The starting design is an antibody Fv that sits against the strands and neighbouring loops of a MoaD/ThiS family protein from Maribrevibacterium harenarium. Every structure and binding outcome here is computed, and none is measured.

Starting design: VH: QVQLVQSGAEVKKPGASVKVSCKASGYTFGYSSMSWVRQAPGQGLEWMGVIDPEGDTKYAQKLQGRVTMTTDTSTSTAYMELRSLRSDDTAVYYCARVYLGAFNVWGQGTTVTVSS VL: DIQMTQSPSSLSASVGDRVTITCRASEDIEDNLSWYQQKPGKAPKLLIYAASYLQTGVPSRFSGSGSGTDFTLTISSLQPEDFATYYCQQYYTGTTFGQGTKLEIK

Target: MTCVKPLIRVSLSKKPACSPSKGVKVVIGVVPMKINVLFFASAKDVFRCAATDVVLEEACTVLALKQQLASQFDVPLAEVEKLRASIDQDFARDEDLVDPQQHREVALFPPVTGG

Co-folded model of the target and the binder:
């Protein structure tokens, strides 16, 4: 399963809203599977925002989500692939699944020594 | 549901040791560091130390030499042992999961009373 | 050692008030600051991390701001359940808690 569908342009950050550089369309009548994506530290500079929402129709890998975000925000994929991720505040690997029926949040942040 | 469940209350005499357990569930135990924090009656929070997923530890300077933190990944359990107990070690002891330096999940606390 | 100083040490406020608690670091900690709420007999609960990010499940009336040395926790409309002691924590170098701020609802 991959997250190849368009993203919803909605910010849930406590800061000014931001959007991907490419538009998205909400599909009315389908059960929306919203994931809040947060960007920390240098990841905020890479995406030029603190947060965005994405809509996933099905579970997808962290890697697939990174690839979609890189495309949607027009950011070099190499810069996004370097970032670490968490799913609902549990650290995750690129092969771990983001399941919109079970998960609410994905965070991306630079590779730093864990605390 | 992420949970940290700690062992029960302990009453100890000065000079004894105590070992508090913290059993984790609902997340991948080996991906996150675990910190220990204590709180004396009526006092604030005091950081004791941290153990990372590789088993490396850092302890608060005042406790160096008296504290040992360990984990058992097969049981998803963290341990904190404090030796040579004194009356001023009377406190509630908490384990907490570290997320980006913050403590996002806390155990319920273990009361340790040190009295003769 | 990085010292964290909270202000005020205690305060009383009424339901519906806007409440502000501050935390000052003795040196630049960037955004490496978290806020906790602790009720009597309970474990602390994370409210805010990375200075301004709201923890999942925390009501939106809580907000955090600041960077560097000066940080603020704000409760926009105080509720009866917000009676508690509040702590800040730096995690830039080691870990240091502030001394706490006791909030009484009157």
């Amino acid at each position: 399963m991959t997250c190849v569908k368009p993203l919803i342009r909605v910010s849930l950050s406590k800061k000014p809203a931001c959007s991907p550089s490419k538009g998205v369309k909400v599909v009315i009548g389908v059960v929306p599977m919203k994931i809040n994506v947060l960007f920390f530290a240098s990841a905020k500079d890479v995406f030029r925002c603190a947060a965005t929402d994405v809509v996933l129709e099905e579970a997808c890998t962290v890697l697939a989500l990174k690839q979609q975000l890189a495309s949607q925000f027009d950011v070099p994929l190499a810069e996004v692939e370097k970032l670490r991720a968490s799913i609902d505040q549990d650290f995750a690997r690129d092969e771990d699944l983001v399941d919109p029926q079970q998960h609410r949040e994905v965070a991306l942040f630079p590779p730093v020594t864990g605390g | 549901q992420v949970q940290l469940v700690q062992s029960g209350a302990e009453v100890k005499k000065p000079g004894a040791s105590v070992k508090v357990s913290c059993k984790a569930s609902g997340y991948t135990f080996g991906y996150s560091s675990m910190s220990w924090v204590r709180q004396a009656p009526g006092q604030g929070l005091e950081w004791m130390g941290v153990i990372d997923p590789e088993g490396d530890t850092k302890y608060a300077q005042k406790l160096q030499g008296r504290v040992t933190m360990t984990t058992d990944t097969s049981t998803s359990t963290a341990y904190m042992e404090l030796r040579s107990l004194r009356s001023d070690d009377t406190a509630v002891y908490y384990c907490a999961r570290v997320y980006l330096g913050a403590f996002n999940v806390w155990g319920q606390g273990t009361t340790v009373t040190v009295s003769s | 050692d990085i010292q964290m100083t909270q202000s005020p040490s205690s305060l009383s406020a009424s339901v519906g008030d806007r409440v502000t608690i501050t935390c000052r670091a003795s040196e630049d900690i960037e955004d490496n600051l978290s806020w906790y709420q602790q009720k009597p007999g309970k474990a602390p609960k994370l409210l805010i991390y990375a200075a301004s990010y709201l923890q999942t499940g925390v009501p939106s009336r809580f907000s955090g701001s600041g960077s560097g040395t000066d940080f603020t926790l704000t409760i926009s409309s105080l509720q009866p359940e917000d009676f508690a002691t509040y702590y800040c924590q730096q995690y830039y170098t080691g870990t240091t808690f502030g001394q706490g701020t006791k909030l009484e609802i009157k």

The prefixes H: and L: mark the binder's heavy and light chains, and target residues have no prefix. Numbering is sequential along each chain and follows no antibody scheme.

From the third heavy-chain loop, H:Y99 lies against S86, Q89 and F91 and hydrogen-bonds to S86, while H:L100 touches F40, F91 and F109. H:R97, H:N104 and L:Q55 all hydrogen-bond to Q89. In the first heavy-chain loop, H:T28 meets D90, and H:Y31 rests on F91 and R93. The light chain gathers L:Y49, L:A50 and L:Y53 around F40. This design is the first running best.

## Trial 1: H:99

What happens with Y to F at position H:99? The design is predicted to bind far more weakly, and the change is dropped. Phenylalanine keeps the ring but lacks the hydroxyl that can bond to S86. That suggests the polar tip matters, although the variant has no reliable pose in which to check.

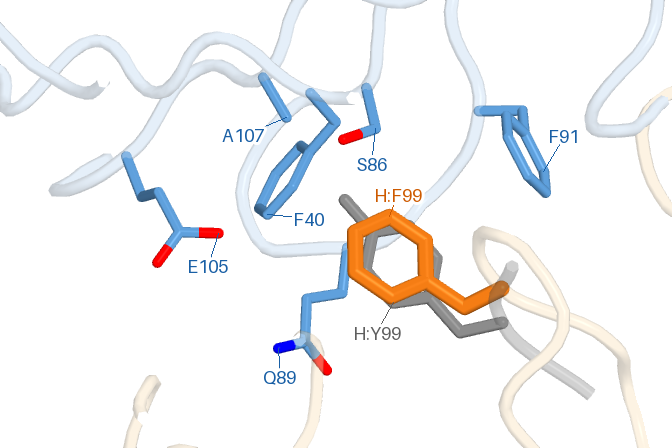
Y to F at position H:99, with the old side chain in gray, the new one in orange and target residues including S86, Q89 and F91 in blue. Here and below, any dashes link polar atoms that lie close in one sampled model; some don't hold up in repeat predictions, and the text doesn't count them.

## Trial 2: H:99 and L:55

What if Y to F at position H:99 comes with Q to N at position L:55? This pair is also predicted to bind much more weakly than the start, and is discarded. The shorter asparagine might not reach Q89 as glutamine does, but the pose is too uncertain to tell, and the heavy-chain change could explain the loss alone.

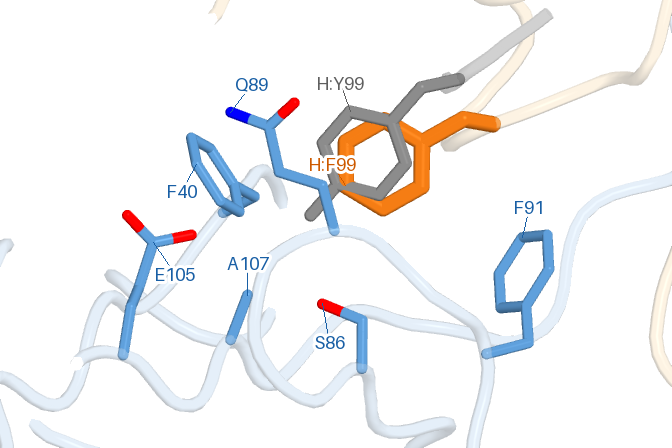
Y to F at position H:99, shown with target residues F40, S86, Q89 and F91.

## Trial 3: H:31

How does Y to R at position H:31 fare? The variant is predicted to bind more tightly and becomes the running best. Tyrosine rests on F91 and R93 and hydrogen-bonds to R93. Arginine still touches both, but bonds to the F91 backbone and forms a salt bridge with D96. H:T28 also gains a hydrogen bond to D90. These gains appear to outweigh the cost of a positive charge near R93.

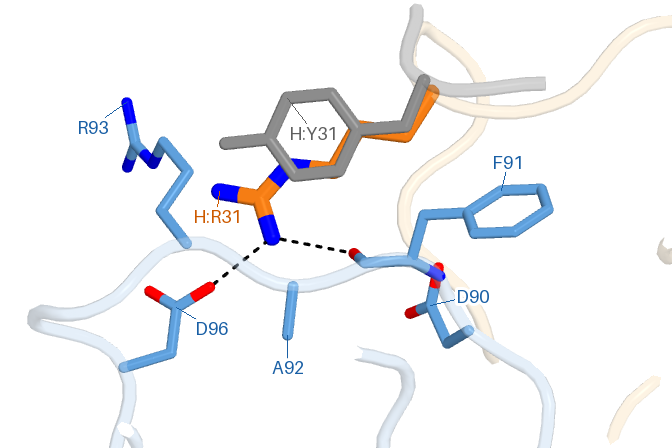
Y to R at position H:31, beside target residues F91, R93 and D96.

## Trial 4: L:31, L:50 and L:92

What comes of combining D to E at position L:31, A to F at position L:50 and Y to K at position L:92? The result is predicted to bind more tightly, so all three carry forward. Glutamate preserves the salt bridge to K44, and phenylalanine offers F40 a larger nonpolar surface than alanine. H:Y99 now touches F40 too. Neither residue at L:92 makes lasting contact with the target. Because the changes arrive together, none can claim the credit.

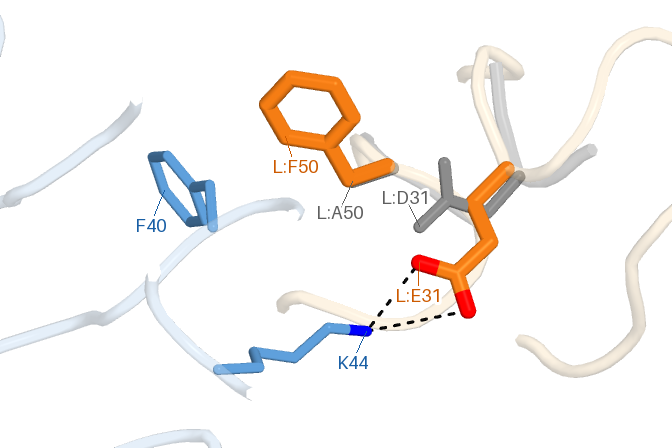
D to E at position L:31 and A to F at position L:50, with target residues F40 and K44.

## Trial 5: L:49

Does Y to H at position L:49 make a difference? The design is predicted to bind about as tightly as before, and tyrosine stays. Both rings lean on F40 from this framework position, so the smaller, more polar one seems to serve about equally well.

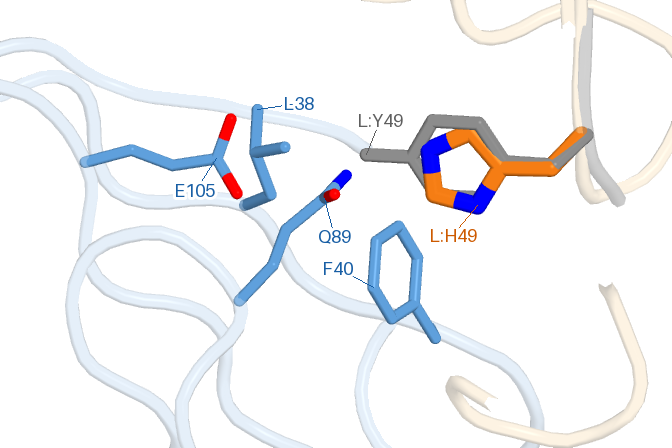
Y to H at position L:49, near target residues L38, F40 and Q89.

## Trial 6: H:99

What does Y to T at position H:99 do? With threonine, the binder is predicted to bind far more weakly, so tyrosine remains. Where tyrosine spans F40, S86, Q89 and F91, threonine touches only Q89. The binder shifts, and H:T28 loses its bonds to D90. A hydroxyl alone is apparently insufficient without the ring that carries it out to S86.

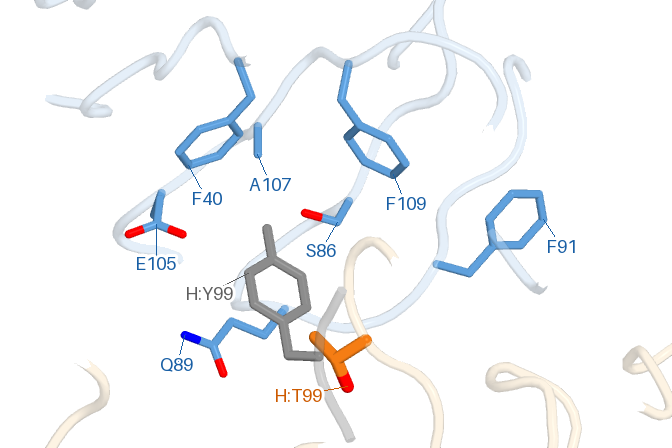
Y to T at position H:99, among target residues F40, S86, Q89 and F91.

## Trial 7: L:50

How about F to L at position L:50? Predicted binding is essentially unchanged, and the running best keeps phenylalanine. Leucine also lies against F40, although L:Y53 loses touch with L38. This nonpolar contact does not seem to require an aromatic ring.

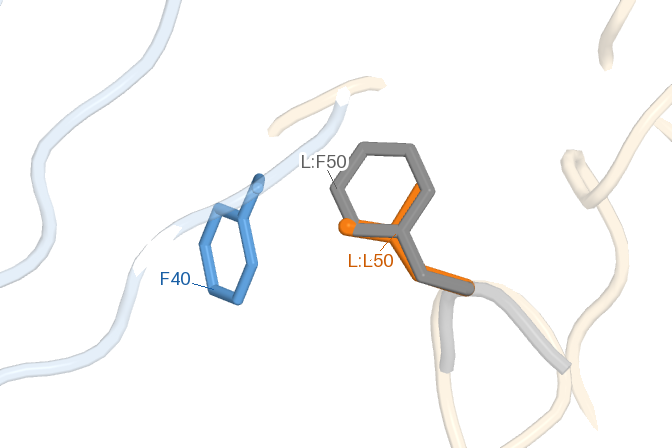
F to L at position L:50, next to target residue F40.

## Trial 8: H:100 and L:53

What follows from L to R at position H:100 together with Y to L at position L:53? This design is predicted to bind much more weakly, and neither change is kept. Arginine still touches F40, F91 and F109, but brings a charge into a nonpolar cluster. Leucine at L:53 retains F40 while giving up tyrosine's contacts with target L38 and A50 and its bond to the F39 backbone. Either change could be costly.

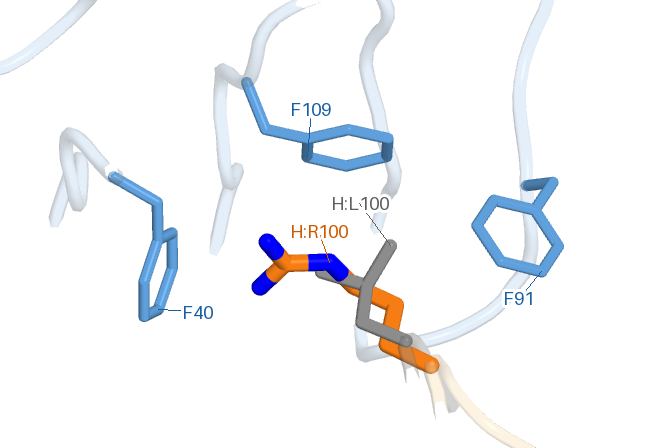
L to R at position H:100, with target residues F40, F91 and F109.

## Trial 9: H:97

Does R to H at position H:97 matter? The variant is predicted to bind about as well as the running best, which keeps arginine. Histidine only grazes Q89 and loses arginine's hydrogen bond to that residue's backbone, while H:S32 comes against F91. The bond may contribute little, or the new contact may compensate.

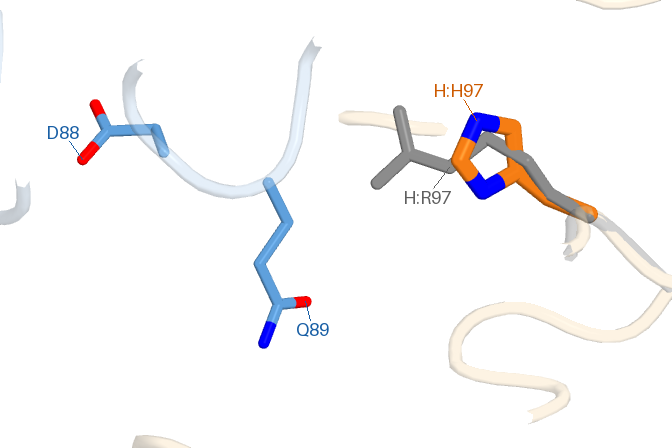
R to H at position H:97, near target residues D88 and Q89.

## Trial 10: H:98 and L:93

What is the effect of V to D at position H:98 with T to Y at position L:93? Together they give a design predicted to bind more tightly, which becomes the running best. Valine and aspartate alike only brush F91, and neither residue at L:93 engages the target consistently. The contacts do not explain the gain.

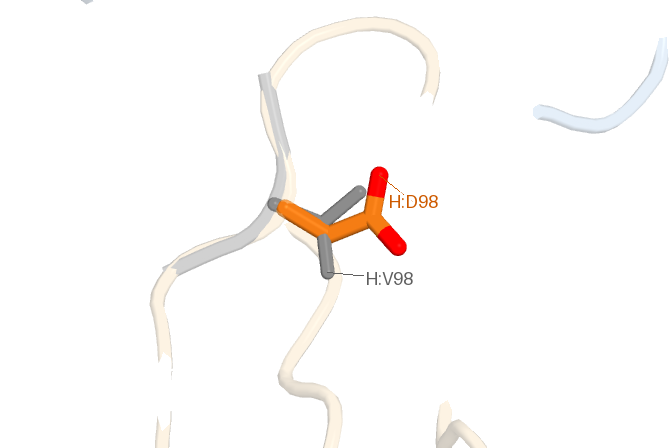
V to D at position H:98, with no target residue close enough to draw.

## Trial 11: H:31, L:50 and L:95

Where do R to Y at position H:31, F to A at position L:50 and T to S at position L:95 lead? The design is predicted to bind far more weakly, and all three are dropped. Tyrosine regains its bond to R93 but forfeits the D96 salt bridge and the bond to the F91 backbone. Alanine offers F40 less surface, and H:Y99 loses contact with that ring. L:95 has no stable target contact either way, so the two reversions are the likelier causes.

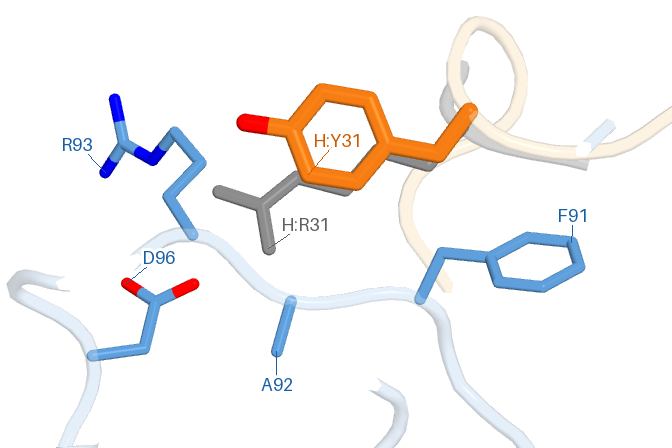
R to Y at position H:31, beside target residues F91, R93 and D96.

## Trial 12: H:100 and L:31

How does the binder respond to L to S at position H:100 and E to R at position L:31? It is predicted to bind much more weakly, so the running best stands. Small, polar serine touches F40 and F109 but misses F91. Arginine cannot replace glutamate's salt bridge with the positively charged K44, and merely skims target A50. The pose moves, and H:T28 lets go of D90 as H:D52 pairs with R84. Lost packing and reversed charge may both contribute.

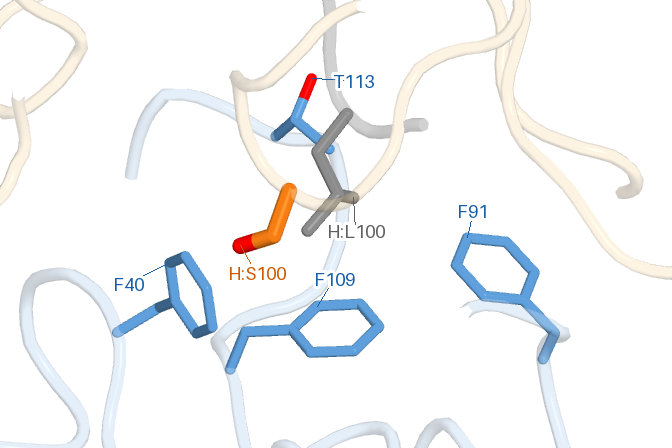
L to S at position H:100, with target residues F40, F91 and F109.

## Trial 13: H:31, H:99 and L:31

What about R to Y at position H:31, Y to W at position H:99 and E to D at position L:31? The combination is predicted to bind far more weakly and is set aside. Tryptophan keeps tyrosine's partners, including a hydrogen bond to S86, and aspartate still pairs with K44. The visible losses are H:31's bonds to D96 and the F91 backbone, and a bond from H:T28 to D90. Tryptophan's bulk may add a cost, but this trial cannot isolate it.

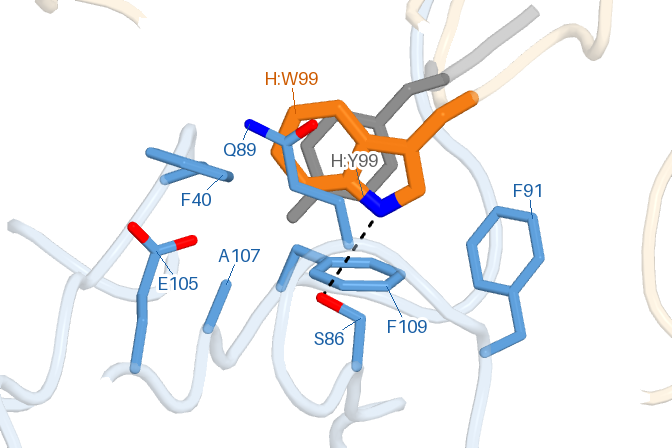
Y to W at position H:99, among target residues F40, S86, Q89 and F91.

## Trial 14: H:99

How does Y to S at position H:99 turn out? The serine variant is predicted to bind much more weakly and is not kept. It bonds to the Q89 backbone but loses tyrosine's packing and its bond to S86. As with threonine, the binder shifts and H:T28 parts from D90, suggesting that a short polar side chain cannot hold this arrangement.

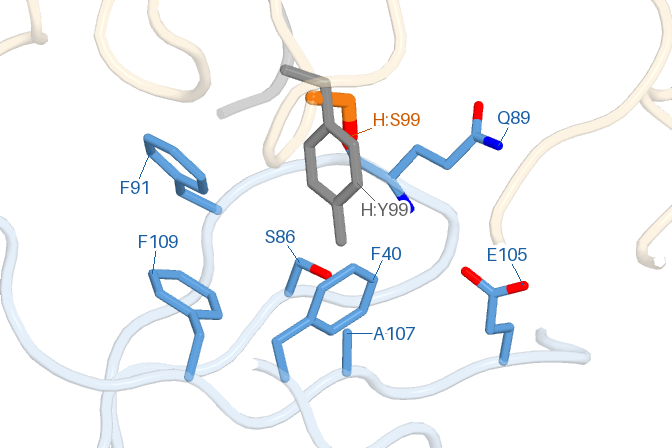
Y to S at position H:99, shown with target residues F40, S86, Q89 and F91.

## Trial 15: H:99

What does Y to L at position H:99 bring? This variant is predicted to bind far more weakly, so tyrosine stays. No trustworthy pose emerges from which to read new contacts. Leucine has neither a flat ring nor a polar group for S86, and the result fits a site that needs both.

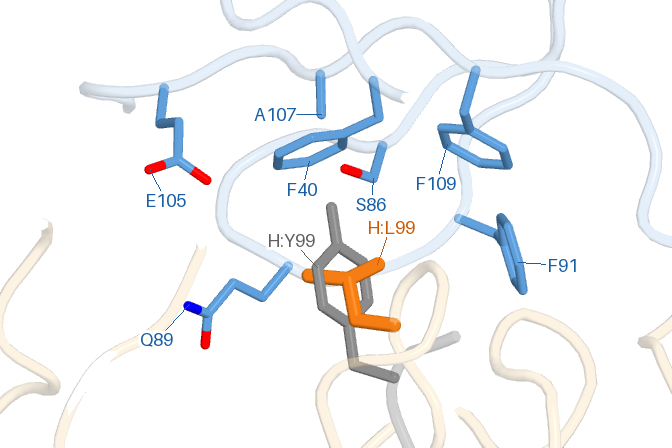
Y to L at position H:99, near target residues F40, S86, Q89 and F91.

## Trial 16: H:100

What happens with L to I at position H:100? The design is predicted to bind much more weakly, and leucine is retained. Isoleucine touches F40 and F109 but, like serine, misses F91. It matches leucine in size but branches closer to the backbone, so shape appears to matter here as well as nonpolar character.

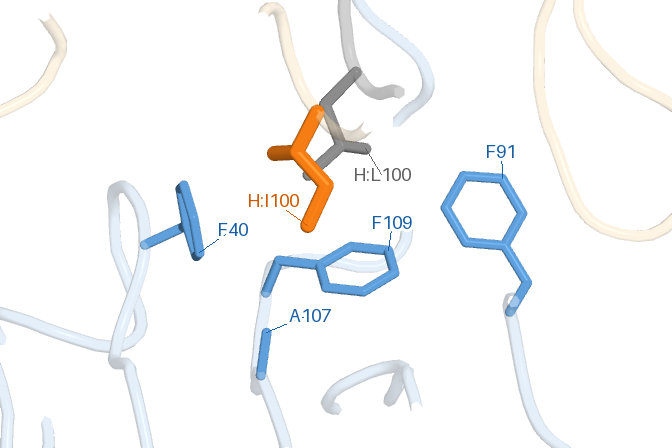
L to I at position H:100, with target residues F40, F91 and F109.

## The resulting design

The overall best comes from trial 10 and is predicted to bind far more tightly than the start, with a confidently modelled interface. Its new residues are H:R31, H:D98, L:E31, L:F50, L:K92 and L:Y93.

Final design: VH: QVQLVQSGAEVKKPGASVKVSCKASGYTFGRSSMSWVRQAPGQGLEWMGVIDPEGDTKYAQKLQGRVTMTTDTSTSTAYMELRSLRSDDTAVYYCARDYLGAFNVWGQGTTVTVSS VL: DIQMTQSPSSLSASVGDRVTITCRASEDIEENLSWYQQKPGKAPKLLIYFASYLQTGVPSRFSGSGSGTDFTLTISSLQPEDFATYYCQQYKYGTTFGQGTKLEIK

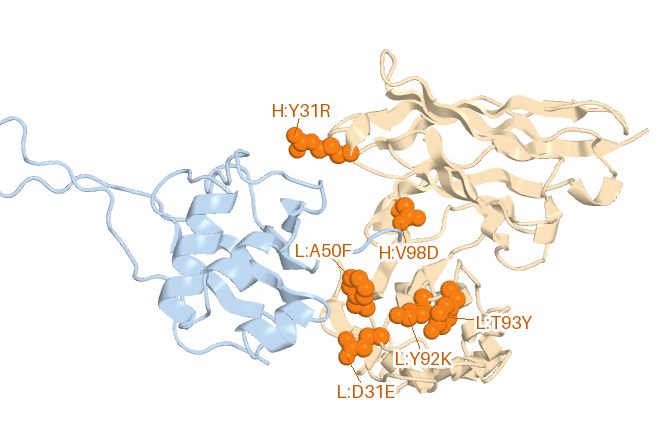
The whole final complex, with the target in pale blue, the binder in pale orange and the side chains that differ from the start as orange spheres.

## What this target wants

At the centre of the interface, the predictions favor tyrosine at H:99, whose ring packs among F40, Q89 and F91 while its polar tip reaches S86. Beside it they favor leucine at H:100, which spans F40, F91 and F109 without introducing a charge.

Around that centre, they favor arginine at H:31, facing D96 and the F91 backbone, the only change that improves predicted binding when tried alone. An acidic residue at L:31 for K44 and tyrosine at L:53 also look useful, though the evidence comes from combined changes. The roles of H:D98, L:K92 and L:Y93 remain unexplained. There is more freedom at L:49 and H:97, which accept histidine, and at L:50, where leucine does about as well as phenylalanine.

The predictions argue against removing either the ring or the hydroxyl at H:99, and against altering the branching at H:100. Less directly, they also disfavor a charged or small polar residue at H:100 and a positive charge facing K44.